Target: CheW-like domain-containing protein from Pseudomonadota.

Target sequence: MSKRFNLREFQQSVLDRMQAQAAGGGSRVSTLGVQVGDESWLVDMADINEVMSPPPLTRVPLTKPWYCGVANVRGNLYSIVDISLYNGGAEIPHEGQSRVLLLGQKFAFNAGLLVSRVLGLRNATEWERTEQDGKVLLRDGSGQVWHKLEIAQLLQQPEFLQIGA

Starting binder: QSIRELFKEAYDKYEEKGGSEKELVSSEIDILDKYSKNPEFSPVIKELKEIAKQNASDKNLYLMQNVAVVIAKAVEQ

Here is the predicted structure of the unmutated complex.
Amino acid sequence: MSKRFNLREFQQSVLDRMQAQAAGGGSRVSTLGVQVGDESWLVDMADINEVMSPPPLTRVPLTKPWYCGVANVRGNLYSIVDISLYNGGAEIPHEGQSRVLLLGQKFAFNAGLLVSRVLGLRNATEWERTEQDGKVLLRDGSGQVWHKLEIAQLLQQPEFLQIGA
Amino acid sequence: QSIRELFKEAYDKYEEKGGSEKELVSSEIDILDKYSKNPEFSPVIKELKEIAKQNASDKNLYLMQNVAVVIAKAVEQ
């Protein structure tokens, strides 16, 4: 029996952190660990509104291979992007352990990022950090390397905005 | 008359009258619905029509416009 990301446990964890913040605990700094192909990535929780199973998609013909299509999520239209294909990796299956990260409402447009699986929250504040050419790598205590996904930078890339093939 | 020309006419009317983006995007989707004959685009055109009826938020309009333009360029092929 394969193990699956527990959405209820994730949602409860988010609720617990919000309640701690409301009780005067100050700002939380948390990152979500995700798998993109065979790579481990970190995404700031502040940039994510929701994690969900891949919603039903409507394909848009003649778009880039990484542009999965559009989804209607509770009356809001989202562009769904395969982040592995966008980065030149292999296609992520739309079933099984894959999840979509719906981006936060502070961004200019609605997008969802398809990832291979969600690994859970990570506290990377003390991890060894290396920066080169605007790319951030972090190494955890076990020696595992993590890539930082900067959502604001992603959404400003001209390539990300040009979905037509 | 091509879909691209119809899109240009809708845009010129929008610019001339100072219309809303909602009206422009709705016109573009209606043009696609009437004049696109390629069945590959029917599902996405239908989805755009449904969203245009339900909720025309700025983020929805932005995304619908981008997709409508991609479809218009594709059906001109």

All structures and outcomes here are computed predictions, with no experiment behind them.

## Mutant 1: E40V, E47G

With E40V and E47G, this mutant badly underperformed the starting binder, our first working design, in silico. The binder's loop residue E40 had rested against target P61, and E47 in helix 3 had grazed target T58 and N72. The mutant could not be placed reliably, so its contacts offered no explanation.

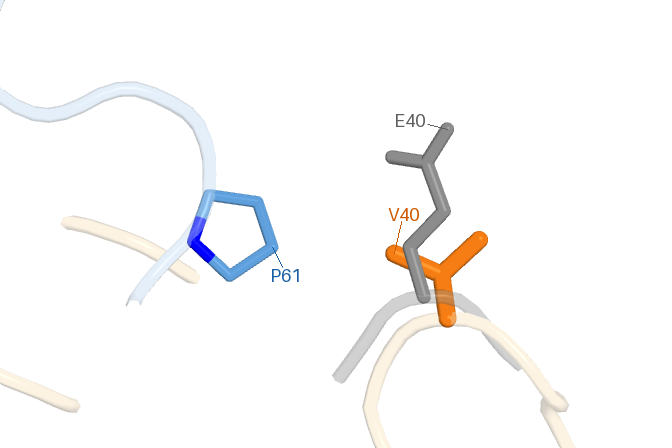
E40V beside target P61, overlaid on the earlier pose, with the old side chain gray, the new one orange and target residues blue. Throughout, dashed lines are the polar contacts of just the one model drawn; a bond that most other predictions lack is treated as absent in the text.

## Mutant 2: E40Y, L48V, Y62L

Combining E40Y, L48V and Y62L also underperformed by a wide margin. Y40 reached target L62 as well as P61, and V48 met target L77 more fully. In helix 4, however, the binder's Y62 had lain against target F109, which leucine only brushed. Losing that aromatic pairing may have outweighed the gains.

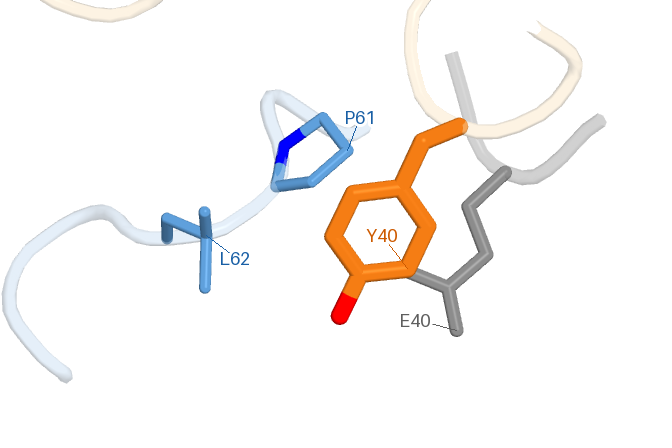
E40Y with target P61 and L62.

## Mutant 3: F41W, L63Q

F41W with L63Q performed on par with the working design. Tryptophan extended position 41's reach from target P61 to L62. Binder L63 had nestled against the target's L77, Y78 and S79 strand. In a shifted pose, glutamine kept L77, met F109 and hydrogen-bonded to S79 and the N110 backbone, perhaps compensating for the lost hydrophobic packing.

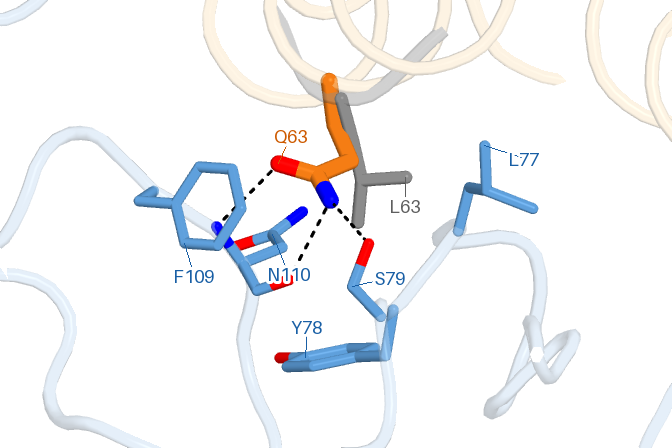
L63Q with target L77, Y78, S79, F109 and N110, the old binder overlaid on the new pose.

## Mutant 4: I51Q, K59H

The replacements I51Q and K59H made no real difference in silico. Binder K59 had hydrogen-bonded to the target backbone at Q105 and F107, whereas histidine simply leaned on A108. Position 51 left target N72 for N76, L77 and a hydrogen bond to the G75 backbone, possibly offsetting that loss.

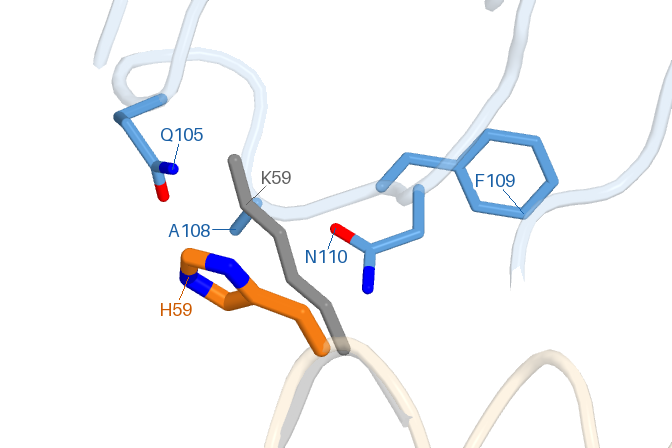
K59H with target Q105, A108, F109 and N110, the old binder overlaid on the new pose.

## Mutant 5: F41W, L63I

Pairing F41W with L63I underperformed. W41 again covered target P61 and L62, but I63 touched L77 and N110, giving up Y78 and S79. Only position 63 differed from mutant 3, so isoleucine suited this site less well than glutamine, perhaps because it branches near the backbone and cannot form side-chain hydrogen bonds.

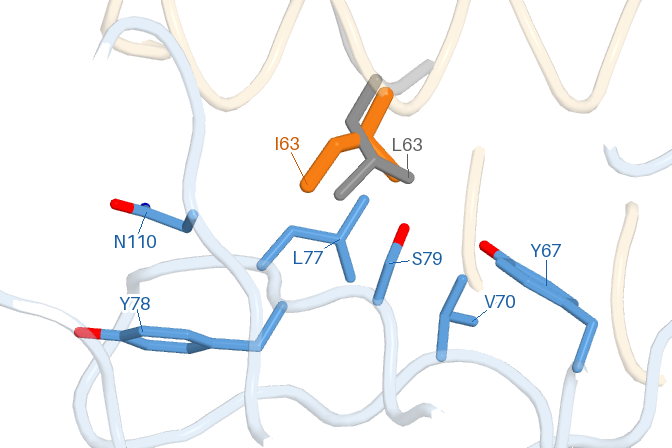
L63I with target Y67, V70, L77, Y78, S79 and N110.

## Mutant 6: V44A, Q54E

V44A and Q54E, both in helix 3, underperformed severely. Binder V44 had sat against target T58, while Q54 had skimmed target N72. Alanine offers less surface and glutamate adds a charge, but with no dependable pose, neither could be singled out.

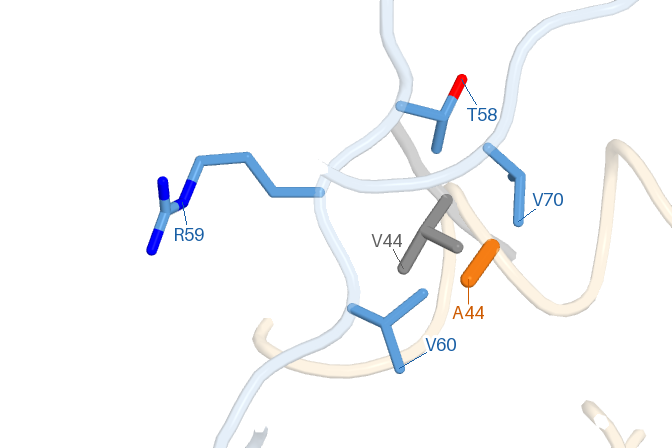
V44A with target T58, R59, V60 and V70.

## Mutant 7: I51V, N60D

The mutant carrying I51V and N60D outperformed the working design and replaced it. Position 51 moved from target N72 to the hydrophobic L77, which binder M64 now also reached. D60 kept asparagine's hydrogen bond to the target's L77 backbone and traded the one to G75 for one to N76. Better coverage of L77 may have helped, though either replacement could have been responsible.

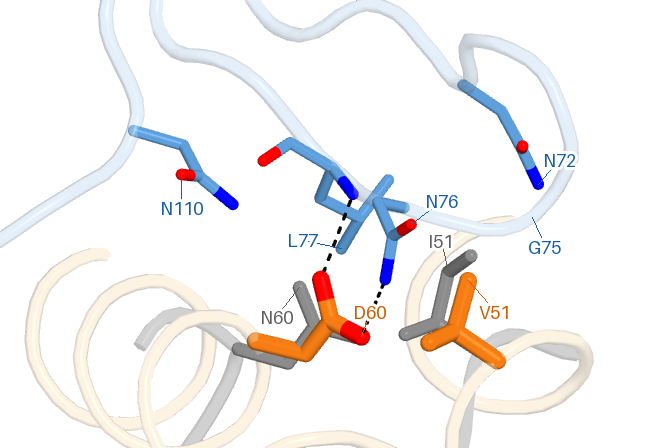
N60D and I51V with target N72, G75, N76, L77 and N110.

## Mutant 8: E40L, F41L, V51G

Together, E40L, F41L and V51G fell far short of the new working design in silico. Binder E40 and F41 had both contacted target P61, and V51 had covered L77. No credible pose emerged. Removing an aromatic ring from the proline could have hurt, as could putting flexible glycine in a helix.

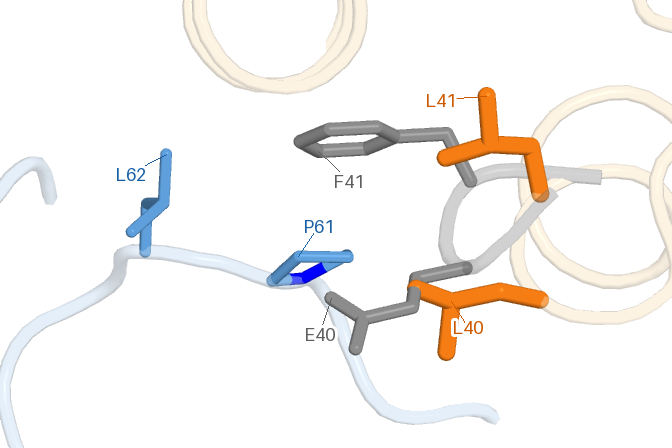
E40L and F41L with target P61 and L62.

## Mutant 9: V51M, D60N, I71H

V51M, D60N and I71H underperformed heavily. M51 stayed on target L77, but N60 lost aspartate's hydrogen bonds, and H71 gave up isoleucine's faint contact with target V60. The pose shifted, pulling binder L63 off target Y78. Since asparagine had hydrogen-bonded well in the starting binder, its lost bonds may have reflected that movement.

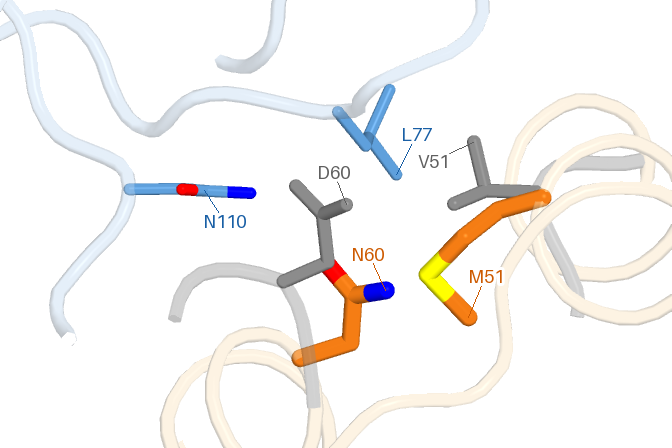
D60N and V51M with target L77 and N110, the old binder overlaid on the new pose.

## Mutant 10: E40Q, F41E

Introducing E40Q and F41E gave a mutant that underperformed in silico. Both positions had been in firm contact with target P61 and now only grazed it, while binder V44 lost target V60. Proline stacks well with aromatic rings, so glutamate was probably a poor substitute for phenylalanine.

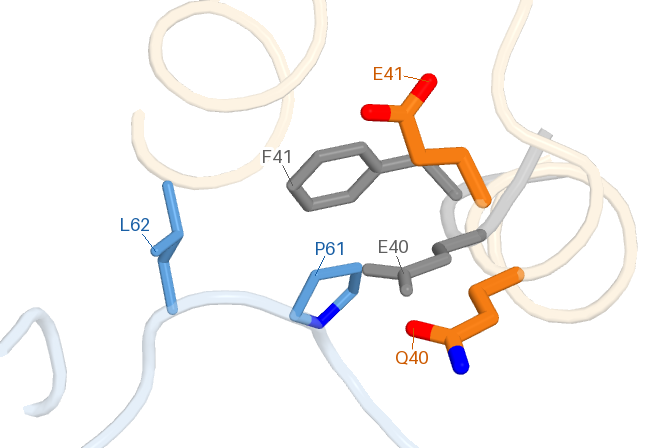
F41E and E40Q with target P61 and L62.

## Mutant 11: E47T, V67R

E47T with V67R underperformed sharply. Position 47 switched its hydrogen bond from target N72 to T58. In helix 4, V67 had fitted against target V60, but the long, charged arginine reached to L77 and S79 instead. The binder shifted and K59 lost its bonds to the target's Q105 and F107 backbone, losses the new contacts apparently could not repay.

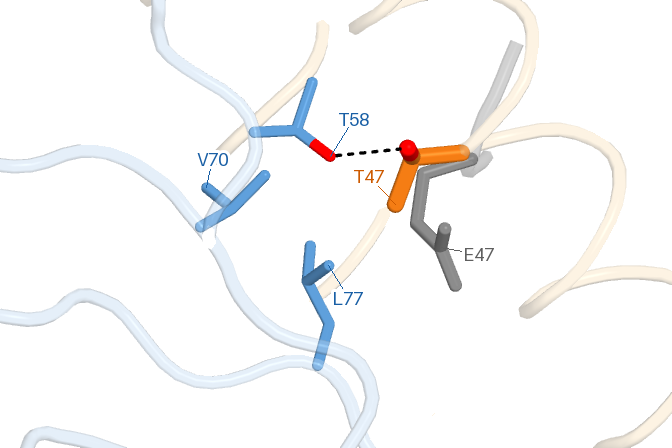
E47T with target T58, V70 and L77, the old binder overlaid on the new pose.

## Mutant 12: S57R, L63K

The S57R and L63K mutant lagged far behind in silico. Binder loop residue S57 had brushed target N76, while arginine found no lasting partner. K63 abandoned target L77, Y78 and S79 for N76, and the shifted pose again broke binder K59's hydrogen bonds. This strand may tolerate a neutral amide more readily than a positive charge.

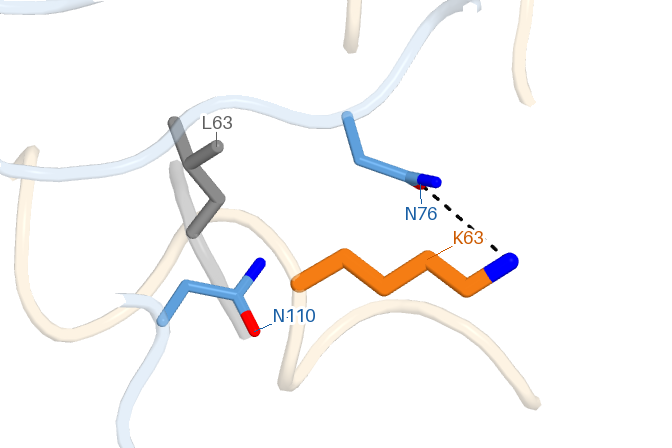
L63K with target N76 and N110, the old binder overlaid on the new pose.

## Mutant 13: F41Y, D60T

F41Y and D60T roughly matched the working design, which stayed in place. Y41 kept the ring against target P61 and added a hydrogen bond to its backbone. T60 preserved aspartate's bonds to target N76 and L77 and gained one to N110. Both replacements retained the essential chemistry, which may explain the tie.

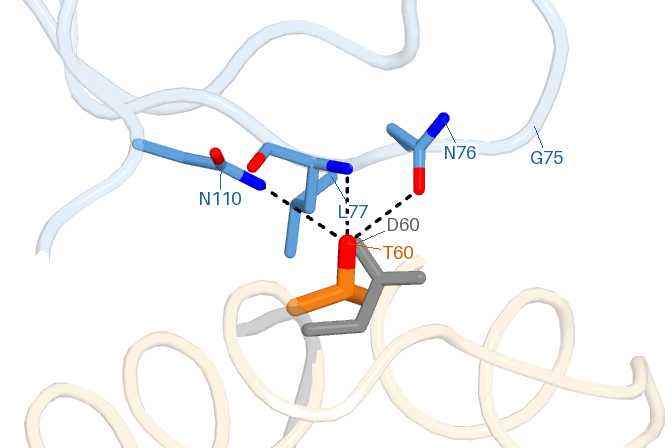
D60T with target G75, N76, L77 and N110.

## Mutant 14: E47R, D60I

With E47R and D60I, the design underperformed drastically. Binder E47 had hydrogen-bonded to target N72, and D60 to N76 and L77. Arginine reverses the first charge, and isoleucine's side chain cannot hydrogen-bond. Either might have mattered, but the pose was too uncertain to tell.

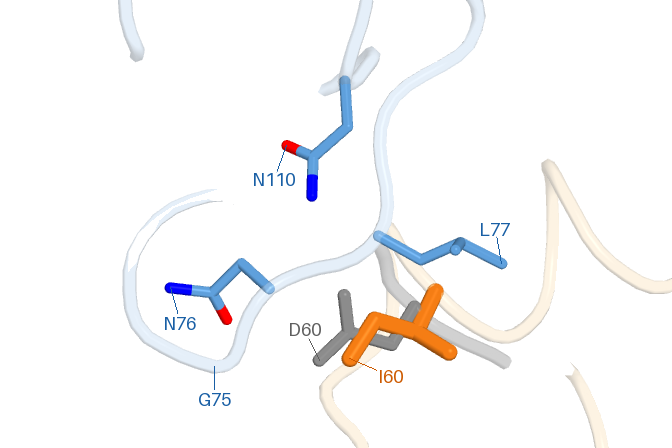
D60I with target G75, N76, L77 and N110.

## Mutant 15: E28V, E47L, M64I

E28V, E47L and M64I outperformed in silico and were all carried forward. Position 28 in helix 2 stayed clear of the target, and I64 kept methionine's contact with target L77. L47 exchanged the hydrogen bond to target N72 for packing against target T58, V70 and L77. Filling that largely nonpolar patch was a plausible cause, though L47 was not tested alone.

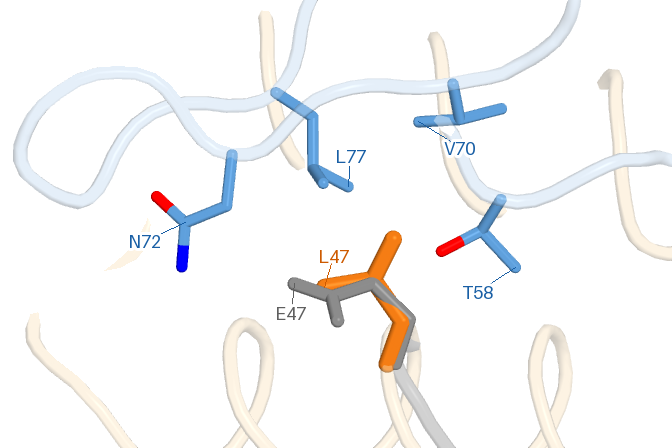
E47L with target T58, V70, N72 and L77.

## Mutant 16: S2T, D60N

Adding S2T and D60N outperformed the working design, and this mutant took over. Position 2 made no stable target contact before or after. N60 regained its original bonds to the target's G75 and L77 backbone, while binder N55 picked up bonds to G75 and N76. The contrast with mutant 9 suggested that asparagine's value depended on the surrounding residues.

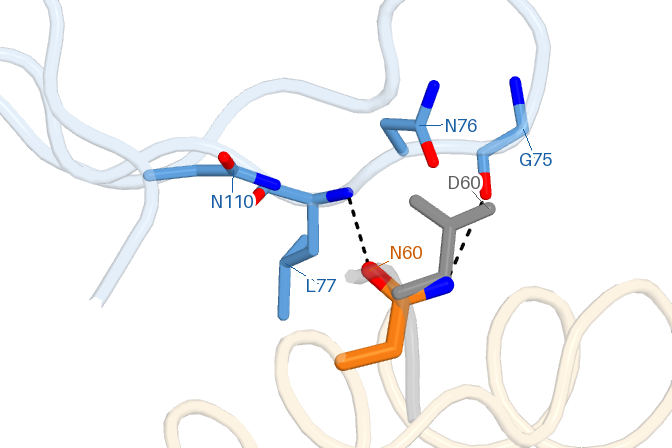
D60N with target G75, N76, L77 and N110, the old binder overlaid on the new pose.

## Mutant 17: E15Q, K59L, A74M

E15Q, K59L and A74M underperformed by a long way. Position 15 remained off the interface, and M74, like alanine, touched target L62. Leucine could not reproduce K59's bonds to the target's Q105 and F107 backbone, and the pose shifted. That loss may have contributed, although mutant 4 had tolerated it with histidine and a different accompanying replacement.

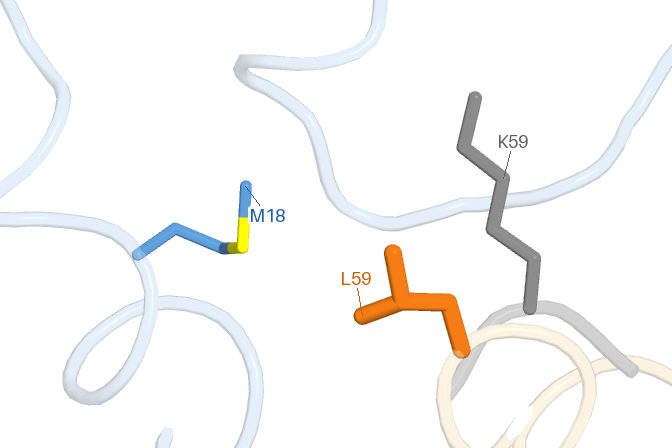
K59L with target M18, the old binder overlaid on the new pose.

## What the predictions favor

Mutant 16 was the best design overall, far outperforming the starting binder in silico with a confidently modelled interface. It carried S2T, E28V, E47L, I51V and M64I, with position 60 back to asparagine.

Final binder: QTIRELFKEAYDKYEEKGGSEKELVSSVIDILDKYSKNPEFSPVIKLLKEVAKQNASDKNLYLIQNVAVVIAKAVEQ

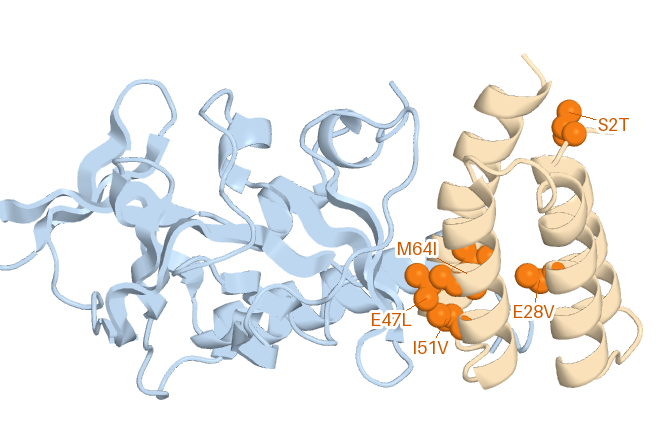
The final complex, with the target pale blue, the binder pale orange and side chains that differ from the start as orange spheres.

The predictions favored hydrophobic side chains along binder helices 3 and 4: an aromatic at 41 against target P61, V44 and L47 by target T58, V51 and L63 over target L77, Y62 against target F109, and V67 against target V60. Near the binder's end, V70 and A74 met target I163 and L62, respectively.

Polar residues completed the modelled interface. Position 60 suited a small hydrogen-bonding side chain, whether asparagine, aspartate or threonine, facing target G75 to L77. Binder Q54 and N55 bonded to that same turn and nearby N72, while K59 reached the target's Q105 and F107 backbone.

The predictions argued against charges at 41, 63 and 67, isoleucine at 63, purely hydrophobic residues at 59 and 60, and cutting 44, 47 or 51 down to alanine or glycine. Every mutant that replaced E40 also underperformed. Because replacements always came in groups, these preferences remain inferences.